Designing a minibinder against ClpS

The site on ClpS, the ATP-dependent Clp protease adapter protein from Rhodobacterales, poses a problem of mixed chemistry. Hydrophobic side chains lie among acidic residues and exposed backbone groups, so a binder must cover the former while leaving the latter with water or hydrogen-bond partners. All structures and outcomes here are computed, and none has been checked by experiment.

Target sequence: MALPLGNTRSMLSNVTLMADRKDNDDNDVGVALDVKPKTKRPPLYKVMILNDDFTPMEFVVMVLERFFGMSHAQSFELMLTVHKKGLAVVGVYSHEIAETKVAQVMDFAQRHQHPLQCTMEKE

Starting binder, a helical protein of 91 residues: SEVEELKERMERTVRKLVNALKELKDPEKIKRLLANGFARLYRLARELPPEDREEMRKIIREIFDKYFSELSKEVPIDKEEVEREIERLLR

Backbone model:
């Protein structure tokens, strides 16, 4: 549960100000800092759809259109990639949004009695 | 036969699943995805006529043993843990 909600709260407060100081190190103390602050950005997560030979292709296209905002042509091409390779990345999101997308797809597939699987991993 | 056609579809699907799982990093997610995949195959077998169900369950078990052996060479997952998860999902 590293980042349940948003990027603005904890990660930005860590060292954002110090990163902004890089362009002013010449004016003070040889604060030519050998150490640059490491920016801590919330990690991003890729969401992936896995193939099975039982979920109808048109259902996969519908999932991609409805939950991932793809055009029909994009969804069809990505569905073919999933079919051929067994897995494809369908989007990259913050942790909380990726979890929501995975849950939405899994619940939707379950309600329509299709075995389609969706998962996420850190990028 | 219908059972043999289903067996071939299941083998193709499992081969693709195992290949995709090898691309993932997290053994716990790999275990759950593998278990979910097989639980769904067992549910499909339940939809067969009663006389074919036991035969199809045996076929699914053979597929599991074959492809788990292949996957476990590359991914540190425990067979009994996956089997328990499959049973839990079928409960």

Each mutant is made from and compared with the reference, the best design so far. Mutated residues always belong to the binder, and the partners they touch belong to the target.

1. What do Arg9→Ile, Leu17→Asn and Leu41→Val do together? Arg9 hydrogen-bonds to the target's Asp53 backbone, Arg9 and Leu41 touch Phe54, and Leu17 grazes Leu50 and Gln117. Computed binding goes down. Ile9 meets target Leu12, Ala19 and Phe54, and Asn17 bonds to the Asn51 backbone. However, binder Val41 and Leu6 lose Phe54, and Ile9 and Thr13 lack the bonds to Asp53, suggesting a looser hold on this loop.

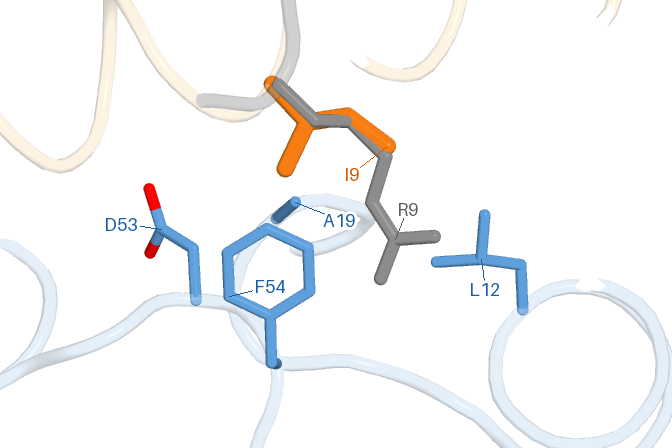
Arg9→Ile near target Leu12, Ala19, Asp53 and Phe54, with the old side chain gray, the new one orange and target residues blue. Only one of the repeated predictions is pictured each time, with dashes for its possible hydrogen bonds; the discussion ignores those that don't recur across predictions.

2. What follows from Gly37→Asn, where helix 2 just brushes target Gln117? The mutant is expected to be a much weaker binder. It has no reliably modelled placement, perhaps because the helix lies too close to the target here to admit this side chain.

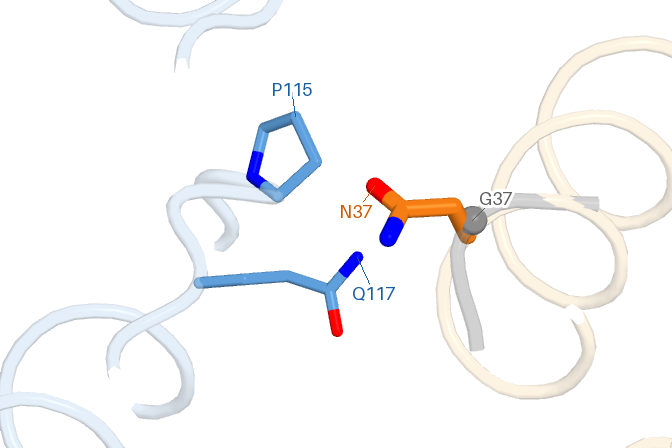
Gly37→Asn with target Pro115 and Gln117.

3. How do Met10→Arg, Leu24→Ala and Leu33→Ile fare? Met10 touches target Phe54, Leu24 touches Met48 and Glu121, and Leu33 rests against Gln117 and Thr119. Computed binding falls sharply, and the complex becomes uncertain. Added charge, lost bulk or altered branching could each disturb a hydrophobic contact, but their effects cannot be separated.

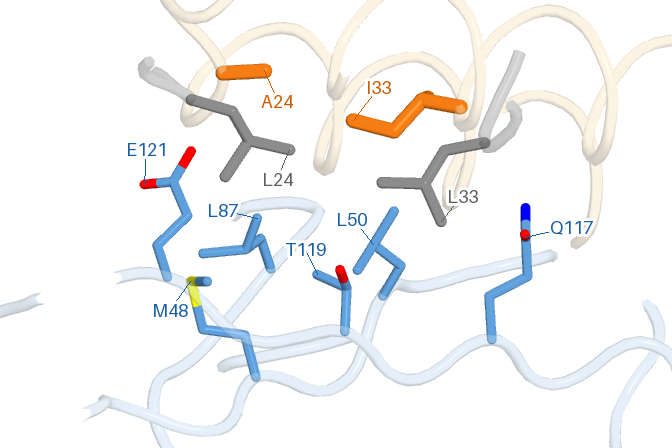
Leu24→Ala and Leu33→Ile with target Met48, Leu50, Leu87, Gln117, Thr119 and Glu121.

4. What about Leu33→Arg alone? Besides its side-chain contacts, Leu33 bonds through its backbone to target Gln117. A far weaker binder is expected, with no dependable docking arrangement. Arginine probably brings too much length and charge into a sheltered spot.

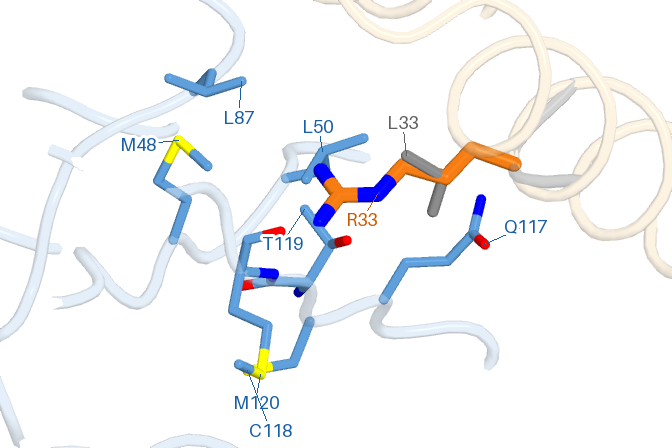
Leu33→Arg amid target Met48, Leu50, Leu87, Gln117 and Thr119.

5. Where do Leu21→Tyr, Lys25→Leu and Asp26→Glu lead? Leu21 in helix 1 skims target Leu50. In the following loop, Lys25 lies against Glu121 and bonds to it through the backbone, while Asp26 grazes it. Computed binding drops steeply, leaving no trustworthy structure of the complex. Crowding by tyrosine or a disturbed loop could be responsible.

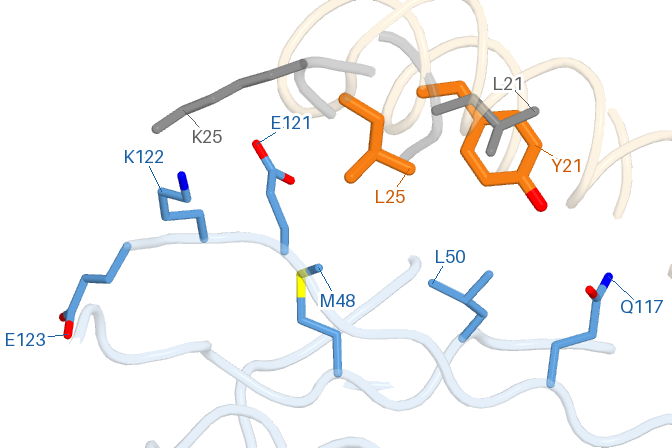
Lys25→Leu and Leu21→Tyr near target Met48, Leu50, Gln117 and Glu121.

6. What does Met10→Val do, at a helix 1 position touching target Phe54? Computed binding stays about level. Valine still reaches the ring, so a smaller hydrophobic side chain apparently suffices.

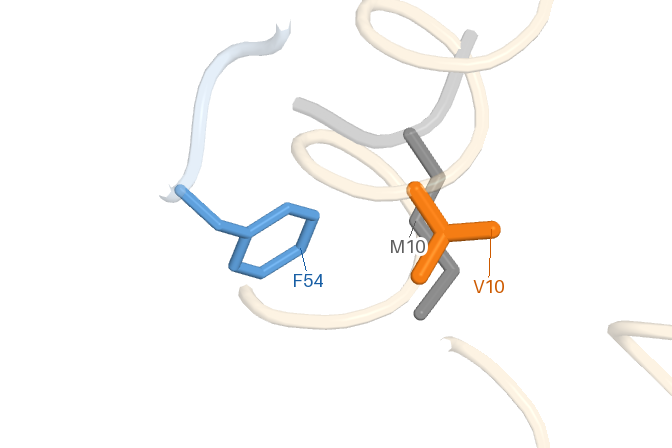
Met10→Val beside target Phe54.

7. Does Glu23→Asp matter, given that Glu23 in helix 1 lightly touches target Leu87 and Glu121? Computed binding is essentially unchanged. The shorter aspartate has no lasting partner, suggesting that those contacts contribute little.

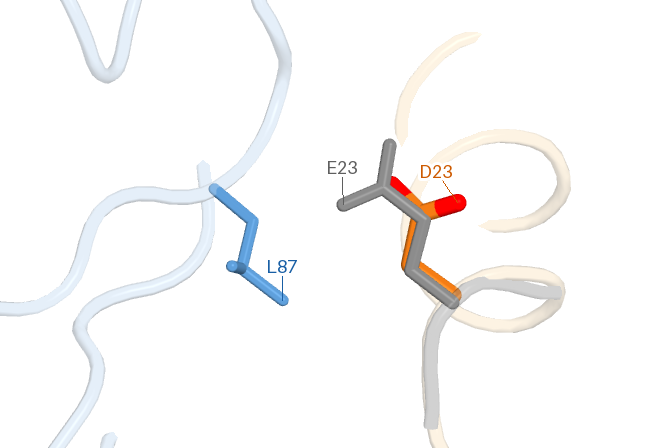
Glu23→Asp near target Leu87.

8. What comes of Leu44→Met, where helix 2 meets target Phe54? The mutant is expected to be a stronger binder and becomes the reference. Methionine touches the same ring, so the contacts alone do not explain the gain. Its flexible, unbranched chain may fit more closely.

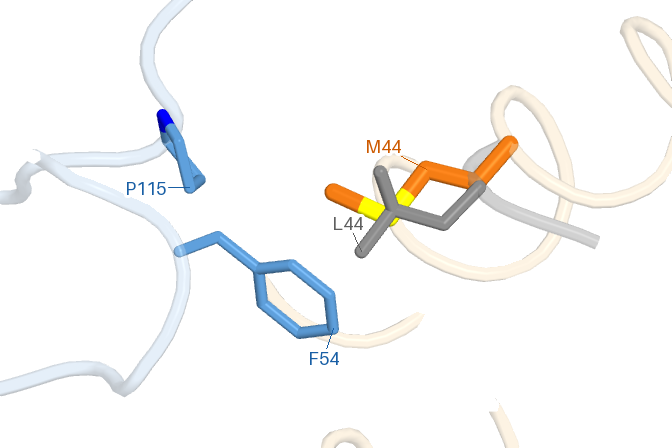
Leu44→Met with target Phe54 and Pro115.

9. How does the design respond to Arg40→His, Leu41→Phe and Ser72→Lys? Arg40 touches target Pro115 and bonds to the His114 backbone, Leu41 now only grazes Phe54, and Ser72 in helix 3 has no regular partner. Computed binding goes up, and all three mutations enter the reference. His40 keeps only Pro115, Phe41 settles against Phe54, and Lys72 remains unengaged. Binder Lys16 gains a bond to the His83 backbone, while Leu6 and Thr13 loosen from Phe54 and Ala20 from Leu50. Aromatic packing plausibly helps, though no mutation is isolated.

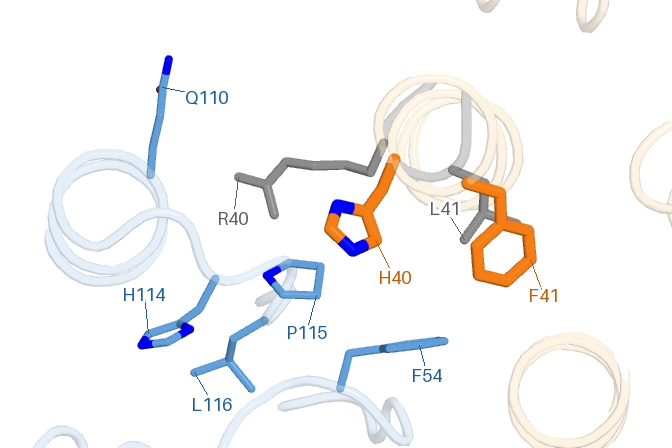
Arg40→His and Leu41→Phe near target Phe54, His114 and Pro115.

10. What is the effect of Leu6→Met, Ala20→Thr and Lys25→Glu? Leu6 brushes target Phe54, Ala20 touches Leu87, and Lys25 adjoins Glu121. This mutant is expected to be a weaker binder. Met6 still only brushes Phe54, and Thr20 adds contact with Leu50. Glu25 keeps the backbone bond but puts negative charge beside Glu121, so repulsion is one likely contributor.

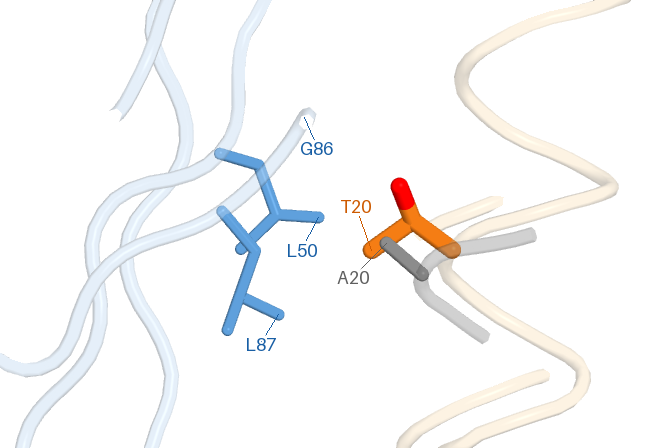
Ala20→Thr with target Leu50, Gly86 and Leu87.

11. What happens with Ala20→Phe, Asn36→Met and His40→Asp? Ala20 touches target Leu87, Asn36 hydrogen-bonds to Gln117, and His40 rests on Pro115. Computed binding goes far down, and the binder cannot be placed with confidence. Phenylalanine may be too bulky, methionine cannot replace the amide's hydrogen bond, and aspartate offers proline little nonpolar surface. Any of these could matter.

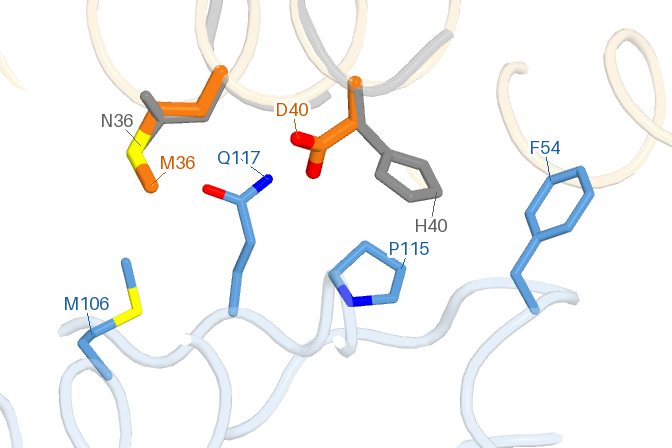
Asn36→Met and His40→Asp near target Phe54, Met106, Pro115 and Gln117.

12. How do Lys16→Pro, Glu23→Gln and Lys29→Gln play out? Lys16 and Lys29 bond to the backbones of target His83 and Met120, respectively, and Glu23 skims Leu87 and Glu121. Computed binding declines. Gln23 touches Leu87, Gln29 bonds to Thr119 and Met120, and binder Arg9 gains a salt bridge to Asp53. Pro16, however, loses the His83 bond and may distort helix 1, possibly outweighing those additions.

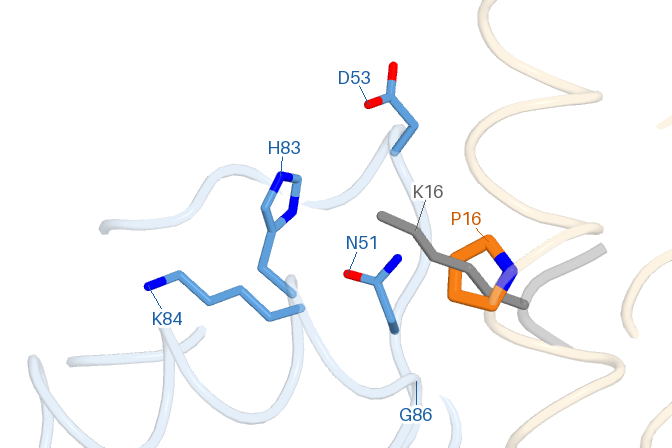
Lys16→Pro with target Asn51, Asp53, His83, Lys84 and Gly86.

13. What does Leu33→Met bring, where leucine touches target Leu50, Gln117 and Thr119? The expected result is a weaker binder. Methionine keeps these partners and binder Ala20 gains Leu50, but Lys16 loses its bond to His83. Leucine's shape may seat the helices better.

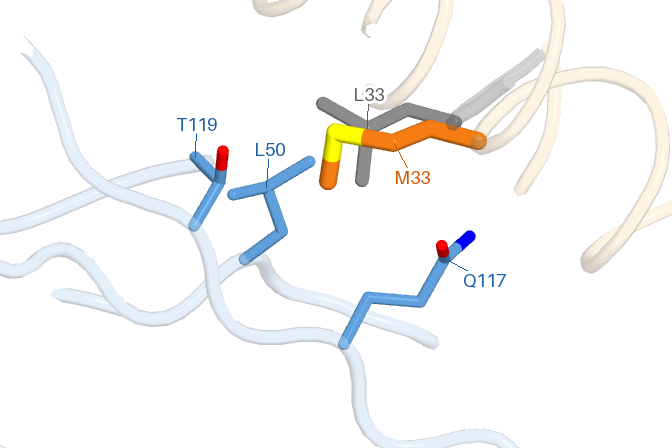
Leu33→Met against target Leu50, Gln117 and Thr119.

14. What results from Asp26→Leu, at a loop position that only grazes target Glu121? Computed binding goes down greatly. Leu26 forms a backbone hydrogen bond to Glu121, so the contacts do not account for the loss. Aspartate often caps the start of a helix and may do so for helix 2.

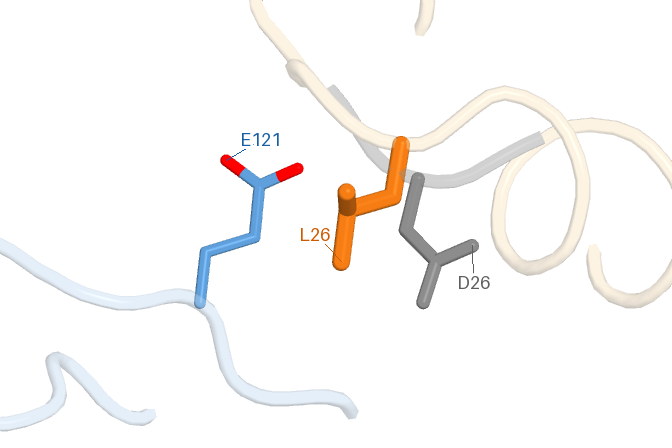
Asp26→Leu beside target Glu121.

15. How does Lys29→Leu compare, given that this helix 2 lysine bonds to the target's Met120 backbone? Computed binding rises, making this mutant the reference. Leucine gives up the bond and lies against Thr119 and Glu121, while binder Asp26 gains a backbone bond to Glu121 and Ala20 reaches Gly86. Covering the nonpolar parts of this strand seems worth more than the lost bond.

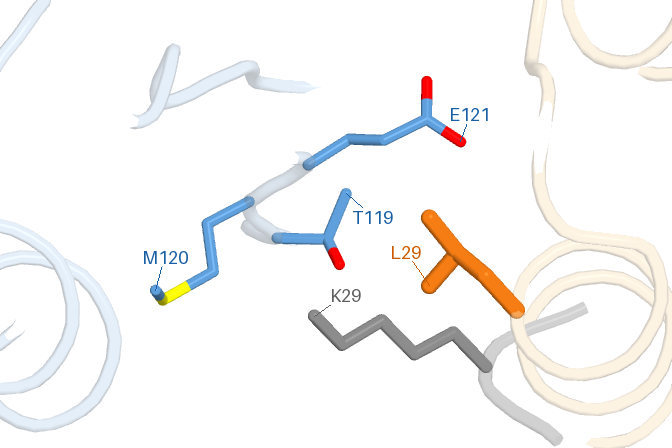
Lys29→Leu with target Thr119, Met120 and Glu121.

16. What do Thr13→Asn, Leu29→Gln and His40→Gln produce? Thr13 touches target Asp52 and bonds to the Asp53 backbone, Leu29 covers Thr119 and Glu121, and His40 meets Pro115. A much weaker binder is expected. Asn13 adds contacts with Asp53 and Phe54, Gln29 bonds to Thr119, Gln40 keeps Pro115, and binder Lys16 gains a salt bridge to Asp53. Losing leucine's packing may contribute, but the contacts do not explain so large a fall.

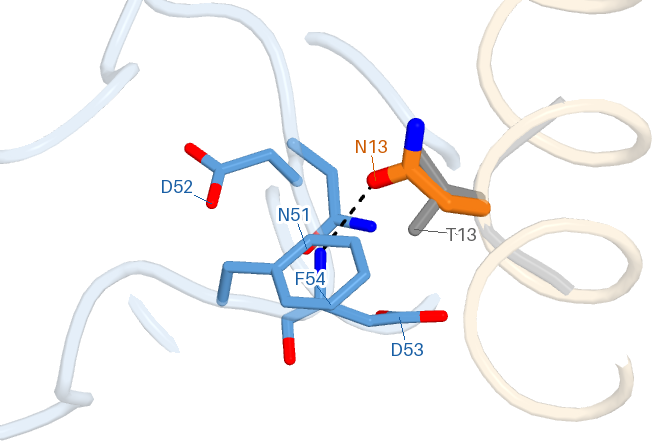
Thr13→Asn near target Asn51, Asp52, Asp53 and Phe54.

The best design overall is mutant 15, which carries Lys29→Leu, Arg40→His, Leu41→Phe, Leu44→Met and Ser72→Lys. Its interface is modelled with confidence, and it is expected to be a much stronger binder than the starting design.

Final sequence: SEVEELKERMERTVRKLVNALKELKDPELIKRLLANGFAHFYRMARELPPEDREEMRKIIREIFDKYFSELKKEVPIDKEEVEREIERLLR

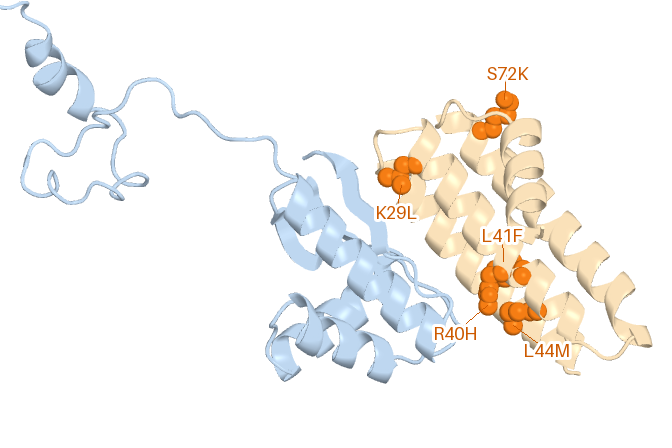
The whole final complex, with the target pale blue, the binder pale orange and side chains that differ from the start as orange spheres.

The predictions favor a binder that covers two hydrophobic regions. Around target Phe54, they favor methionine at binder position 44 and either methionine or valine at 10, with Phe41 and the neighboring His40 supported only in combination. Along the target strands bearing Met48, Leu50 and Thr119, they favor leucine at 29 and 33, with Leu24 alongside.

Polar contacts complete the modelled interface: binder Arg9, Arg12 and Thr13 engage target Asp53, Lys16 reaches the His83 backbone, Asn36 bonds to Gln117, and the backbone at 25 and 26 holds Glu121. The predictions also favor keeping Gly37 and Asp26, although both touch the target only lightly at the outset. They argue against arginine or methionine at 33, asparagine at 37 and leucine at 26. Less certainly, because these come only in combinations, they argue against proline at 16, bulk at 20 and negative charge at 25 beside target Glu121.